# Nanobody substitutions against an archaeal CoA-binding domain-containing protein

The target is a CoA-binding domain-containing protein from Archaea.

Target sequence: MVLEKLKEENTVIALIGASNDKQKYGNKIYCDLRSKGYNVVPINPKEKLIEGDKAYASIEEMESLPDIANFVVPPPVAMKITPHISELGIKHLWFQPGSESKELETWLKNTEGIKYLINSCIMVETR

Starting nanobody, numbered sequentially along its chain: QVQLQESGGGLVQPGGSLRLSCAASGFTFSDYAMSWVRQAPGEGREWVSTIFLSGEAAYYADSVEGRFTIARDNVKNTLYLLMDSLKSDDTAVYYCARGKGGRKVEEFHYWGQGTQVTVSS

Modelled complex:
Amino acid sequence: MVLEKLKEENTVIALIGASNDKQKYGNKIYCDLRSKGYNVVPINPKEKLIEGDKAYASIEEMESLPDIANFVVPPPVAMKITPHISELGIKHLWFQPGSESKELETWLKNTEGIKYLINSCIMVETR
Amino acid sequence: QVQLQESGGGLVQPGGSLRLSCAASGFTFSDYAMSWVRQAPGEGREWVSTIFLSGEAAYYADSVEGRFTIARDNVKNTLYLLMDSLKSDDTAVYYCARGKGGRKVEEFHYWGQGTQVTVSS
């Protein structure tokens, strides 16, 4: 399960949609996970740094691929990029509230080997 | 258990070409990214290339990009490395490896025995 993976000692989380805009959840989630000591890496196609930390434009640019992809992006973006993330071999997918859709959930249910959470906030689950 | 067996190495002149193969067994090959790693005499292991599950996406070390092509056949459970425009600096033992799809050699968990490639006049 994705929650079980999150609890493993060396788990790396890629936060897709991380942001420098303090009004956005992409910033709030990044800062929260970092403050809790999680190994979180920000993914943002437009920023080289998120809160002063190196950001990657995409997951495949990371030197060590993540264990969990956490999505804080609009539903069309999540639907577009999820099959690619699965192709990279990342098997634990976490969609923040507001990133999911019926189309995405259908795709996830029909895809073998993917463990996923939808409609669940990682900040709440990590309290 | 996971088994990886490389073949296709040999002696070749500079500018020449070779095709390496790696036969995989003991796991569902199509579920994993696969990599080539090389070790030159007296050197550490150097990541060469990684190909992802379907074979549609692949990455290369700067030193080989444009000259080497990684490929996979998920029906035959075989990984390939097509090496063109070989240079003396490409002389190494080439290993087939499985990890999480990254580039850090210390994170590869399964390795073959290696095949020697020697580029010499």

All structures here are predicted, and every judgment about binding is computed from their interfaces rather than measured.

## Round 1: What does S54Y do in CDR2?

S54Y is predicted to be deleterious relative to the starting design. The binder's S54 hydrogen-bonds to target E87, on a helix, through both side chain and backbone. With tyrosine, the nanobody has no reliable modelled placement, perhaps because the ring cannot reproduce serine's short polar contact. The start remains the working design.

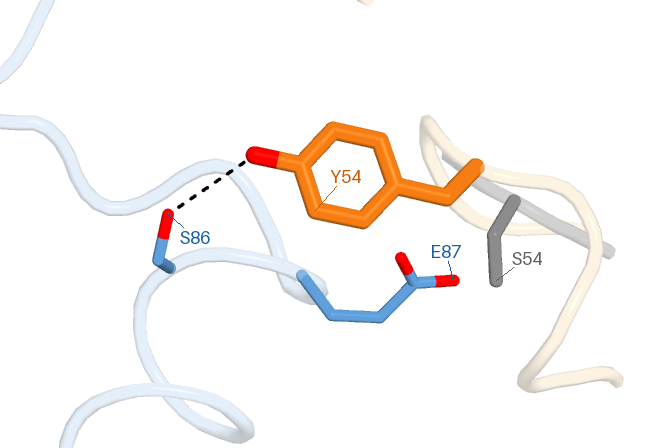
S54Y near target S86 and E87, with the old side chain in gray, the new one in orange and target residues in blue. Each close-up shows one of several predicted models, with close polar atoms joined by dashes; only those that persist from model to model count as bonds in the text.

## Round 2: How does R103N fare in CDR3?

R103N gives a predicted loss and is dropped. The binder's R103 makes a backbone-to-backbone hydrogen bond with E63 in a target loop. Asparagine could in principle do the same, and the variant's position is uncertain, so the contacts do not explain the result.

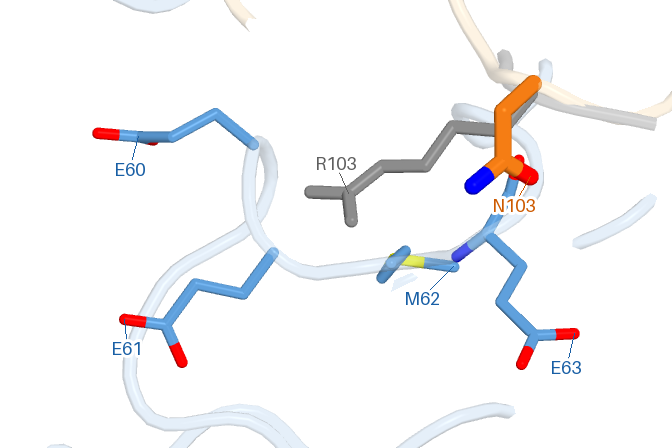
R103N beside target E60, E61, M62 and E63.

## Round 3: What follows from L53T in CDR2?

L53T is computed to be unfavorable, leaving the working design unchanged. The binder's L53 lies against target E87 and G89 while its backbone hydrogen-bonds to E87. Threonine is shorter and more polar and may cover this patch less well, though its model is too uncertain to show that.

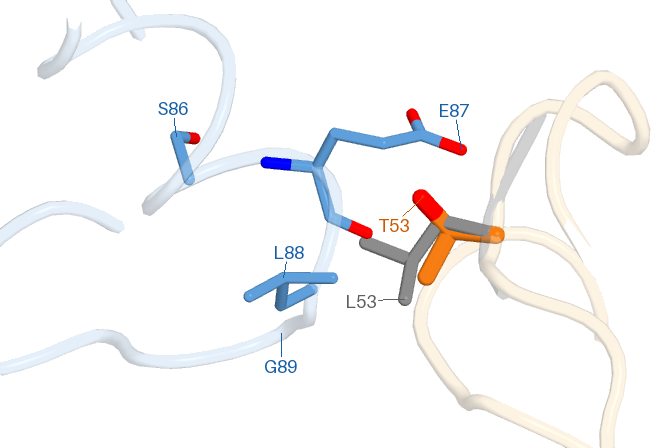
L53T laid onto the earlier design's pose, near target S86, E87, L88 and G89.

## Round 4: What happens with G102L in CDR3?

G102L brings a large predicted gain and enters the working design. Glycine only grazes target E63, S64 and L65. Leucine rests against target E60, S64 and L65 and forms a backbone hydrogen bond with E63, suggesting that it fills space glycine leaves empty.

Elsewhere, binder K100 gains a backbone hydrogen bond with target L65 and packing against D67, and binder F52 now meets target E87. The hydrogen bond from binder E107 to target S64 is lost.

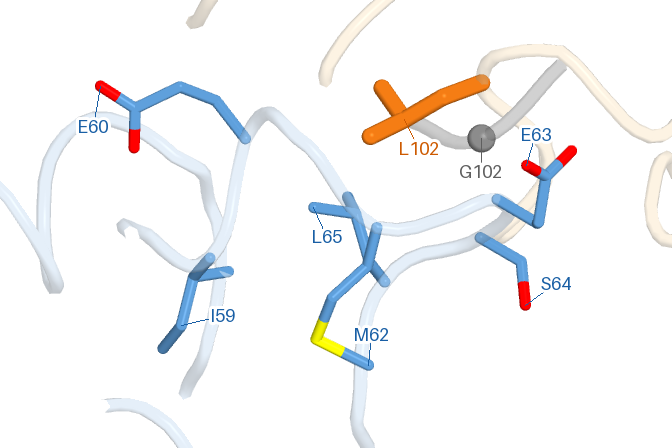
G102L among target E60, E63, S64 and L65.

## Round 5: How does A33P in CDR1 compare?

A33P is predicted to be beneficial and is carried forward. Alanine lightly brushes target L88, and proline makes similarly faint contact with L65, L88 and G89. These contacts explain little, although proline's restricted backbone may help hold CDR1 in a suitable shape.

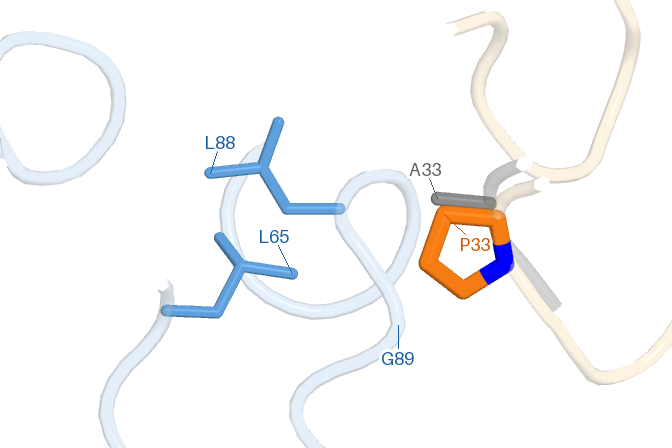
A33P facing target L65, L88 and G89.

## Round 6: What does S54Y do with P33 and L102 in the binder?

Here S54Y produces a large predicted loss, so serine stays. Tyrosine leans against target E87 but makes none of serine's hydrogen bonds to it, and the neighboring binder L53 also loses a backbone hydrogen bond to E87. Ring packing appears to be a poor replacement for this polar network.

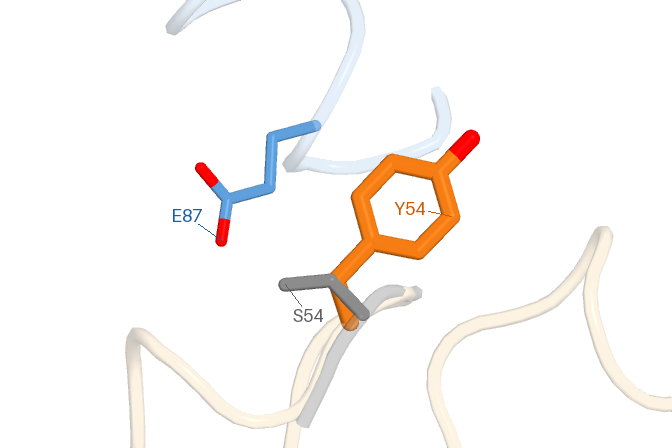
S54Y next to target E87.

## Round 7: What is the effect of L102F in CDR3?

L102F is computed to be strongly unfavorable and is set aside. Phenylalanine keeps leucine's packing against target E60 and L65 but loses the S64 contact and the backbone hydrogen bond with E63. Both side chains are hydrophobic, so the likely difficulty is the size and shape of the rigid ring.

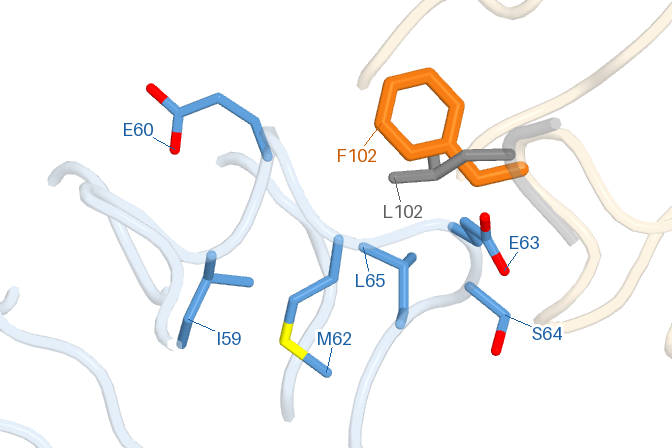
L102F among target E60, E63, S64 and L65.

## Round 8: How does the design respond to L53Y in CDR2?

The prediction for L53Y is a large loss, and leucine is retained. Leucine sits against target E87 and G89, with backbone hydrogen bonds to E87, whereas the tyrosine variant cannot be placed with confidence. A long aromatic side chain may be hard to accommodate where the backbones approach so closely.

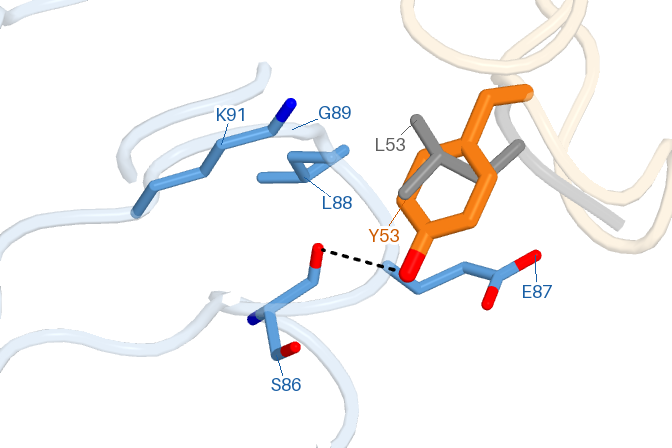
L53Y near target E87, L88, G89 and K91.

## Round 9: What about L53H at the same position?

L53H is predicted to be highly deleterious and is not kept. No dependable arrangement emerges to compare with leucine's contacts at target E87 and G89. Histidine is smaller than tyrosine but also flat and polar, which suggests that leucine's aliphatic character matters as well as its size.

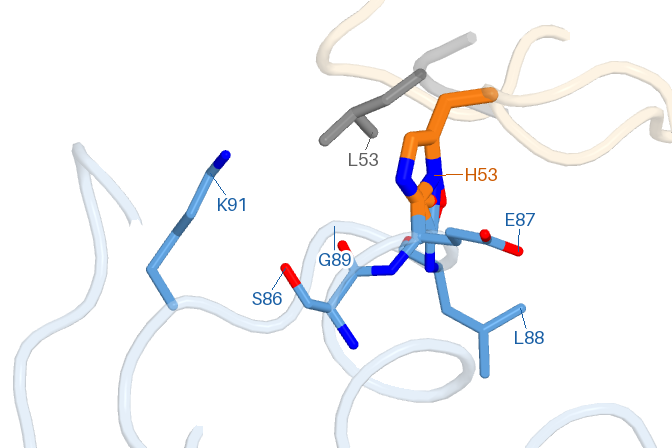
L53H near target E87, L88, G89 and K91.

## Round 10: How does L53T fare in the current working design?

L53T is computed to be very unfavorable, so the binder keeps L53. Leucine's defined contacts with target E87 and G89 again give way to an uncertain placement. Since a smaller polar residue and the polar rings all fall short, the site seems to prefer a medium-sized nonpolar side chain.

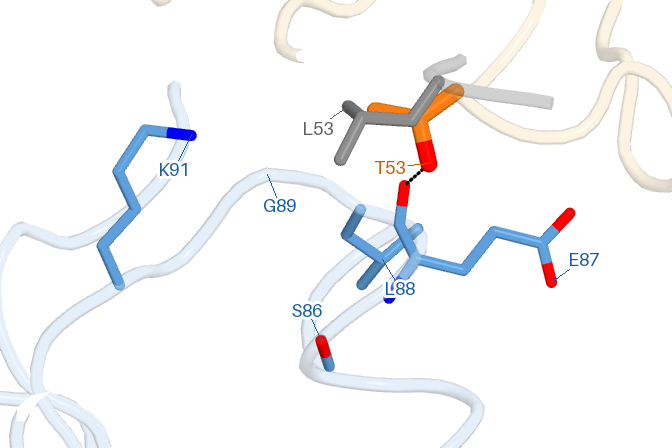
L53T near target E87, L88, G89 and K91.

## Round 11: What does S54G change in CDR2?

A large predicted loss follows from S54G, and the working design stands. Serine's hydrogen bonds to target E87 disappear, and glycine makes no lasting contact. Binder F52 also loses its packing against E87, and binder L53 a backbone hydrogen bond to it. Taken with S54Y, this points to a need for a small hydroxyl-bearing side chain, since small size alone does not suffice.

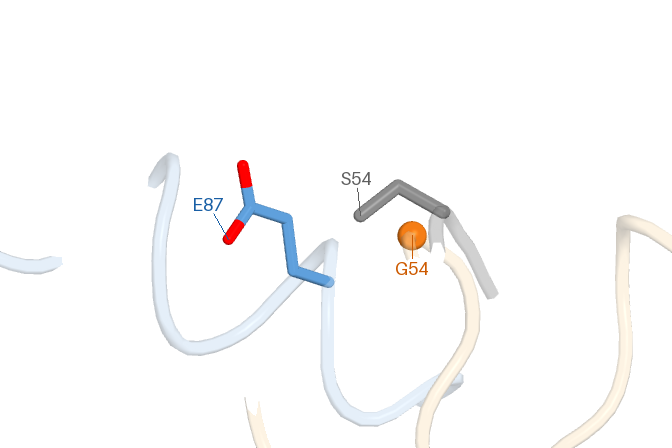
S54G next to target E87.

## Round 12: What comes of F52T in CDR2?

F52T is computed to be favorable and joins the working design. Phenylalanine lies against target L65, E87 and L88. Threonine keeps the packing with E87 and adds a hydrogen bond to it, plausibly a better match for an acidic residue.

Binder P33 now settles against target L88, perhaps using room freed by the ring. The predicted gain comes even though binder L102 loses contact with target S64 and binder E56 approaches the like-charged target E87.

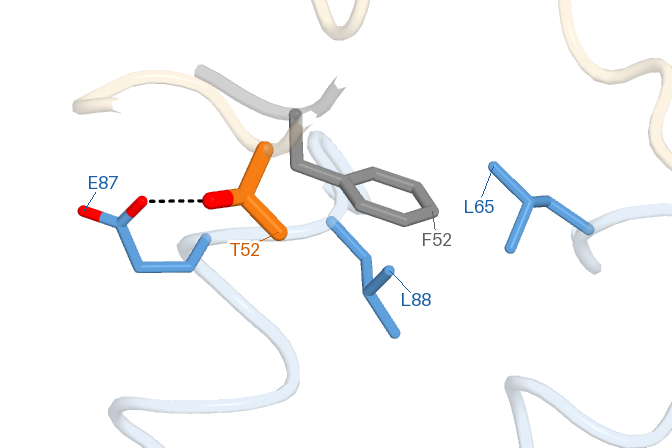
F52T facing target L65, E87 and L88.

## Round 13: How does L102R in CDR3 compare?

L102R is predicted to be strongly deleterious and is discarded. Arginine trades leucine's packing against target E60 and L65 for hydrogen bonds to the backbones of E60 and E63, and binder E107 regains its bond to target S64.

However, binder R103 loses its hydrogen bonds to the target backbone at E60 and M62, and binder K104 loses its backbone bond with target E63. Although this stretch of the target is acidic, a positive charge at binder position 102 apparently cannot make up for lost packing and disturbed neighbors.

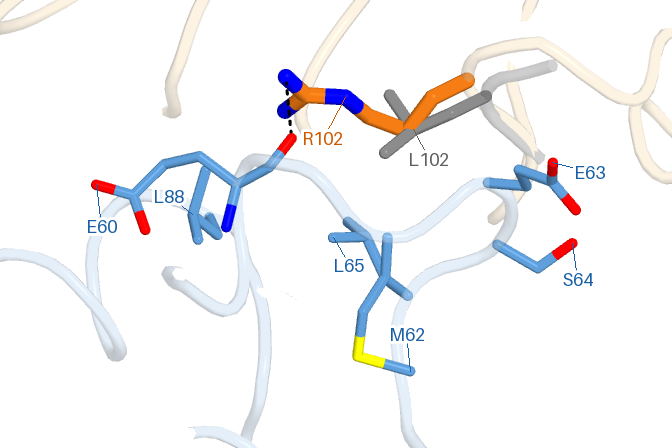
L102R among target E60, M62, E63, S64 and L65.

## Round 14: What happens with Y59V in CDR2?

Y59V yields a predicted gain and is adopted. Both tyrosine and valine rest against target E60, so that contact does not explain the difference. Binder T52 gains packing with target L88, and binder L102 recovers its contact with target S64. The smaller side chain may let the surrounding loops seat more closely.

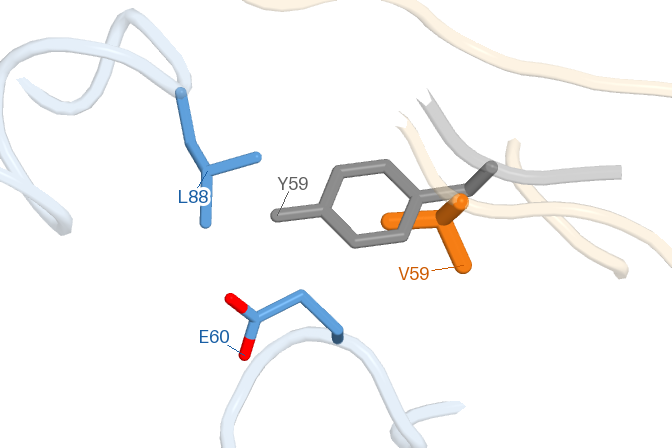
Y59V beside target E60 and L88.

## Round 15: What is the effect of T52Y in CDR2?

T52Y is computed to be unfavorable, so threonine remains. Tyrosine keeps the packing against target E87 and L88 and reaches E60, but gives up the hydrogen bond to E87. Binder P33 also loses its packing against target L88 and G89.

Binder Y32 gains contact with target K91, and binder E56 is no longer close to target E87, but these changes seem not to compensate. As with phenylalanine, a ring here may keep binder P33 from settling onto the target.

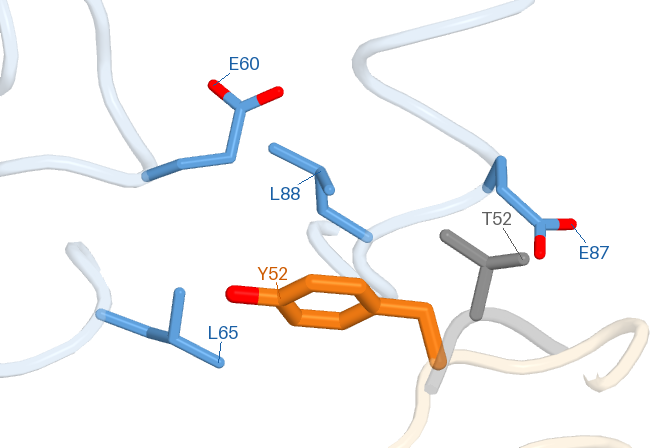
T52Y facing target E60, L65, E87 and L88.

## Which design ranks highest?

The best design carries A33P+F52T+Y59V+G102L. It shows a large predicted gain over the start, and its interface is modelled with confidence.

Final sequence: QVQLQESGGGLVQPGGSLRLSCAASGFTFSDYPMSWVRQAPGEGREWVSTITLSGEAAVYADSVEGRFTIARDNVKNTLYLLMDSLKSDDTAVYYCARGKGLRKVEEFHYWGQGTQVTVSS

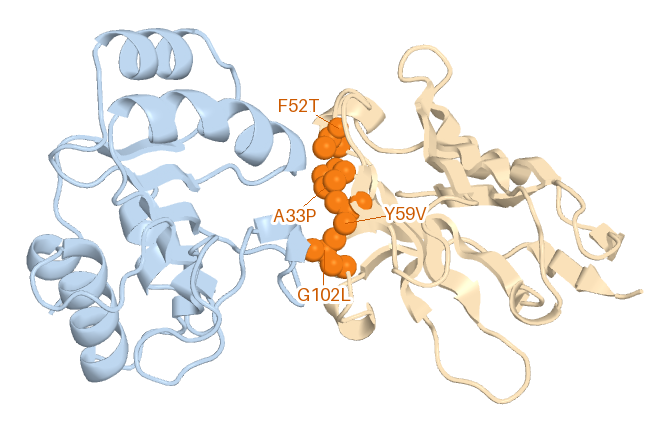
The whole final complex, with the target in pale blue, the binder in pale orange and the side chains that differ from the start as orange spheres.

## What does this target want from a binder?

Around target E87, L88 and G89, the predictions favor small hydroxyl-bearing residues on either side of an aliphatic one. Binder T52 and S54 hydrogen-bond to E87, while L53 supplies packing and backbone bonds. Compact nonpolar residues are preferred nearby, with binder P33 against target L88 and G89, and binder V59 against target E60.

Along target E60 to D67, they favor a branched hydrophobic side chain, leucine, at binder position 102. Around it, binder K100, R103 and K104 hydrogen-bond to the target backbone, and K100 forms a salt bridge with target D67. Of these basic residues only R103 is varied, and it is preferred to asparagine.

The predictions argue against aromatic rings at binder positions 52, 53, 54, 59 and 102, threonine at 53, glycine at 54 or 102, and arginine at 102. Overall, they favor side chains that fill the available space while preserving their neighbors' backbone hydrogen bonds.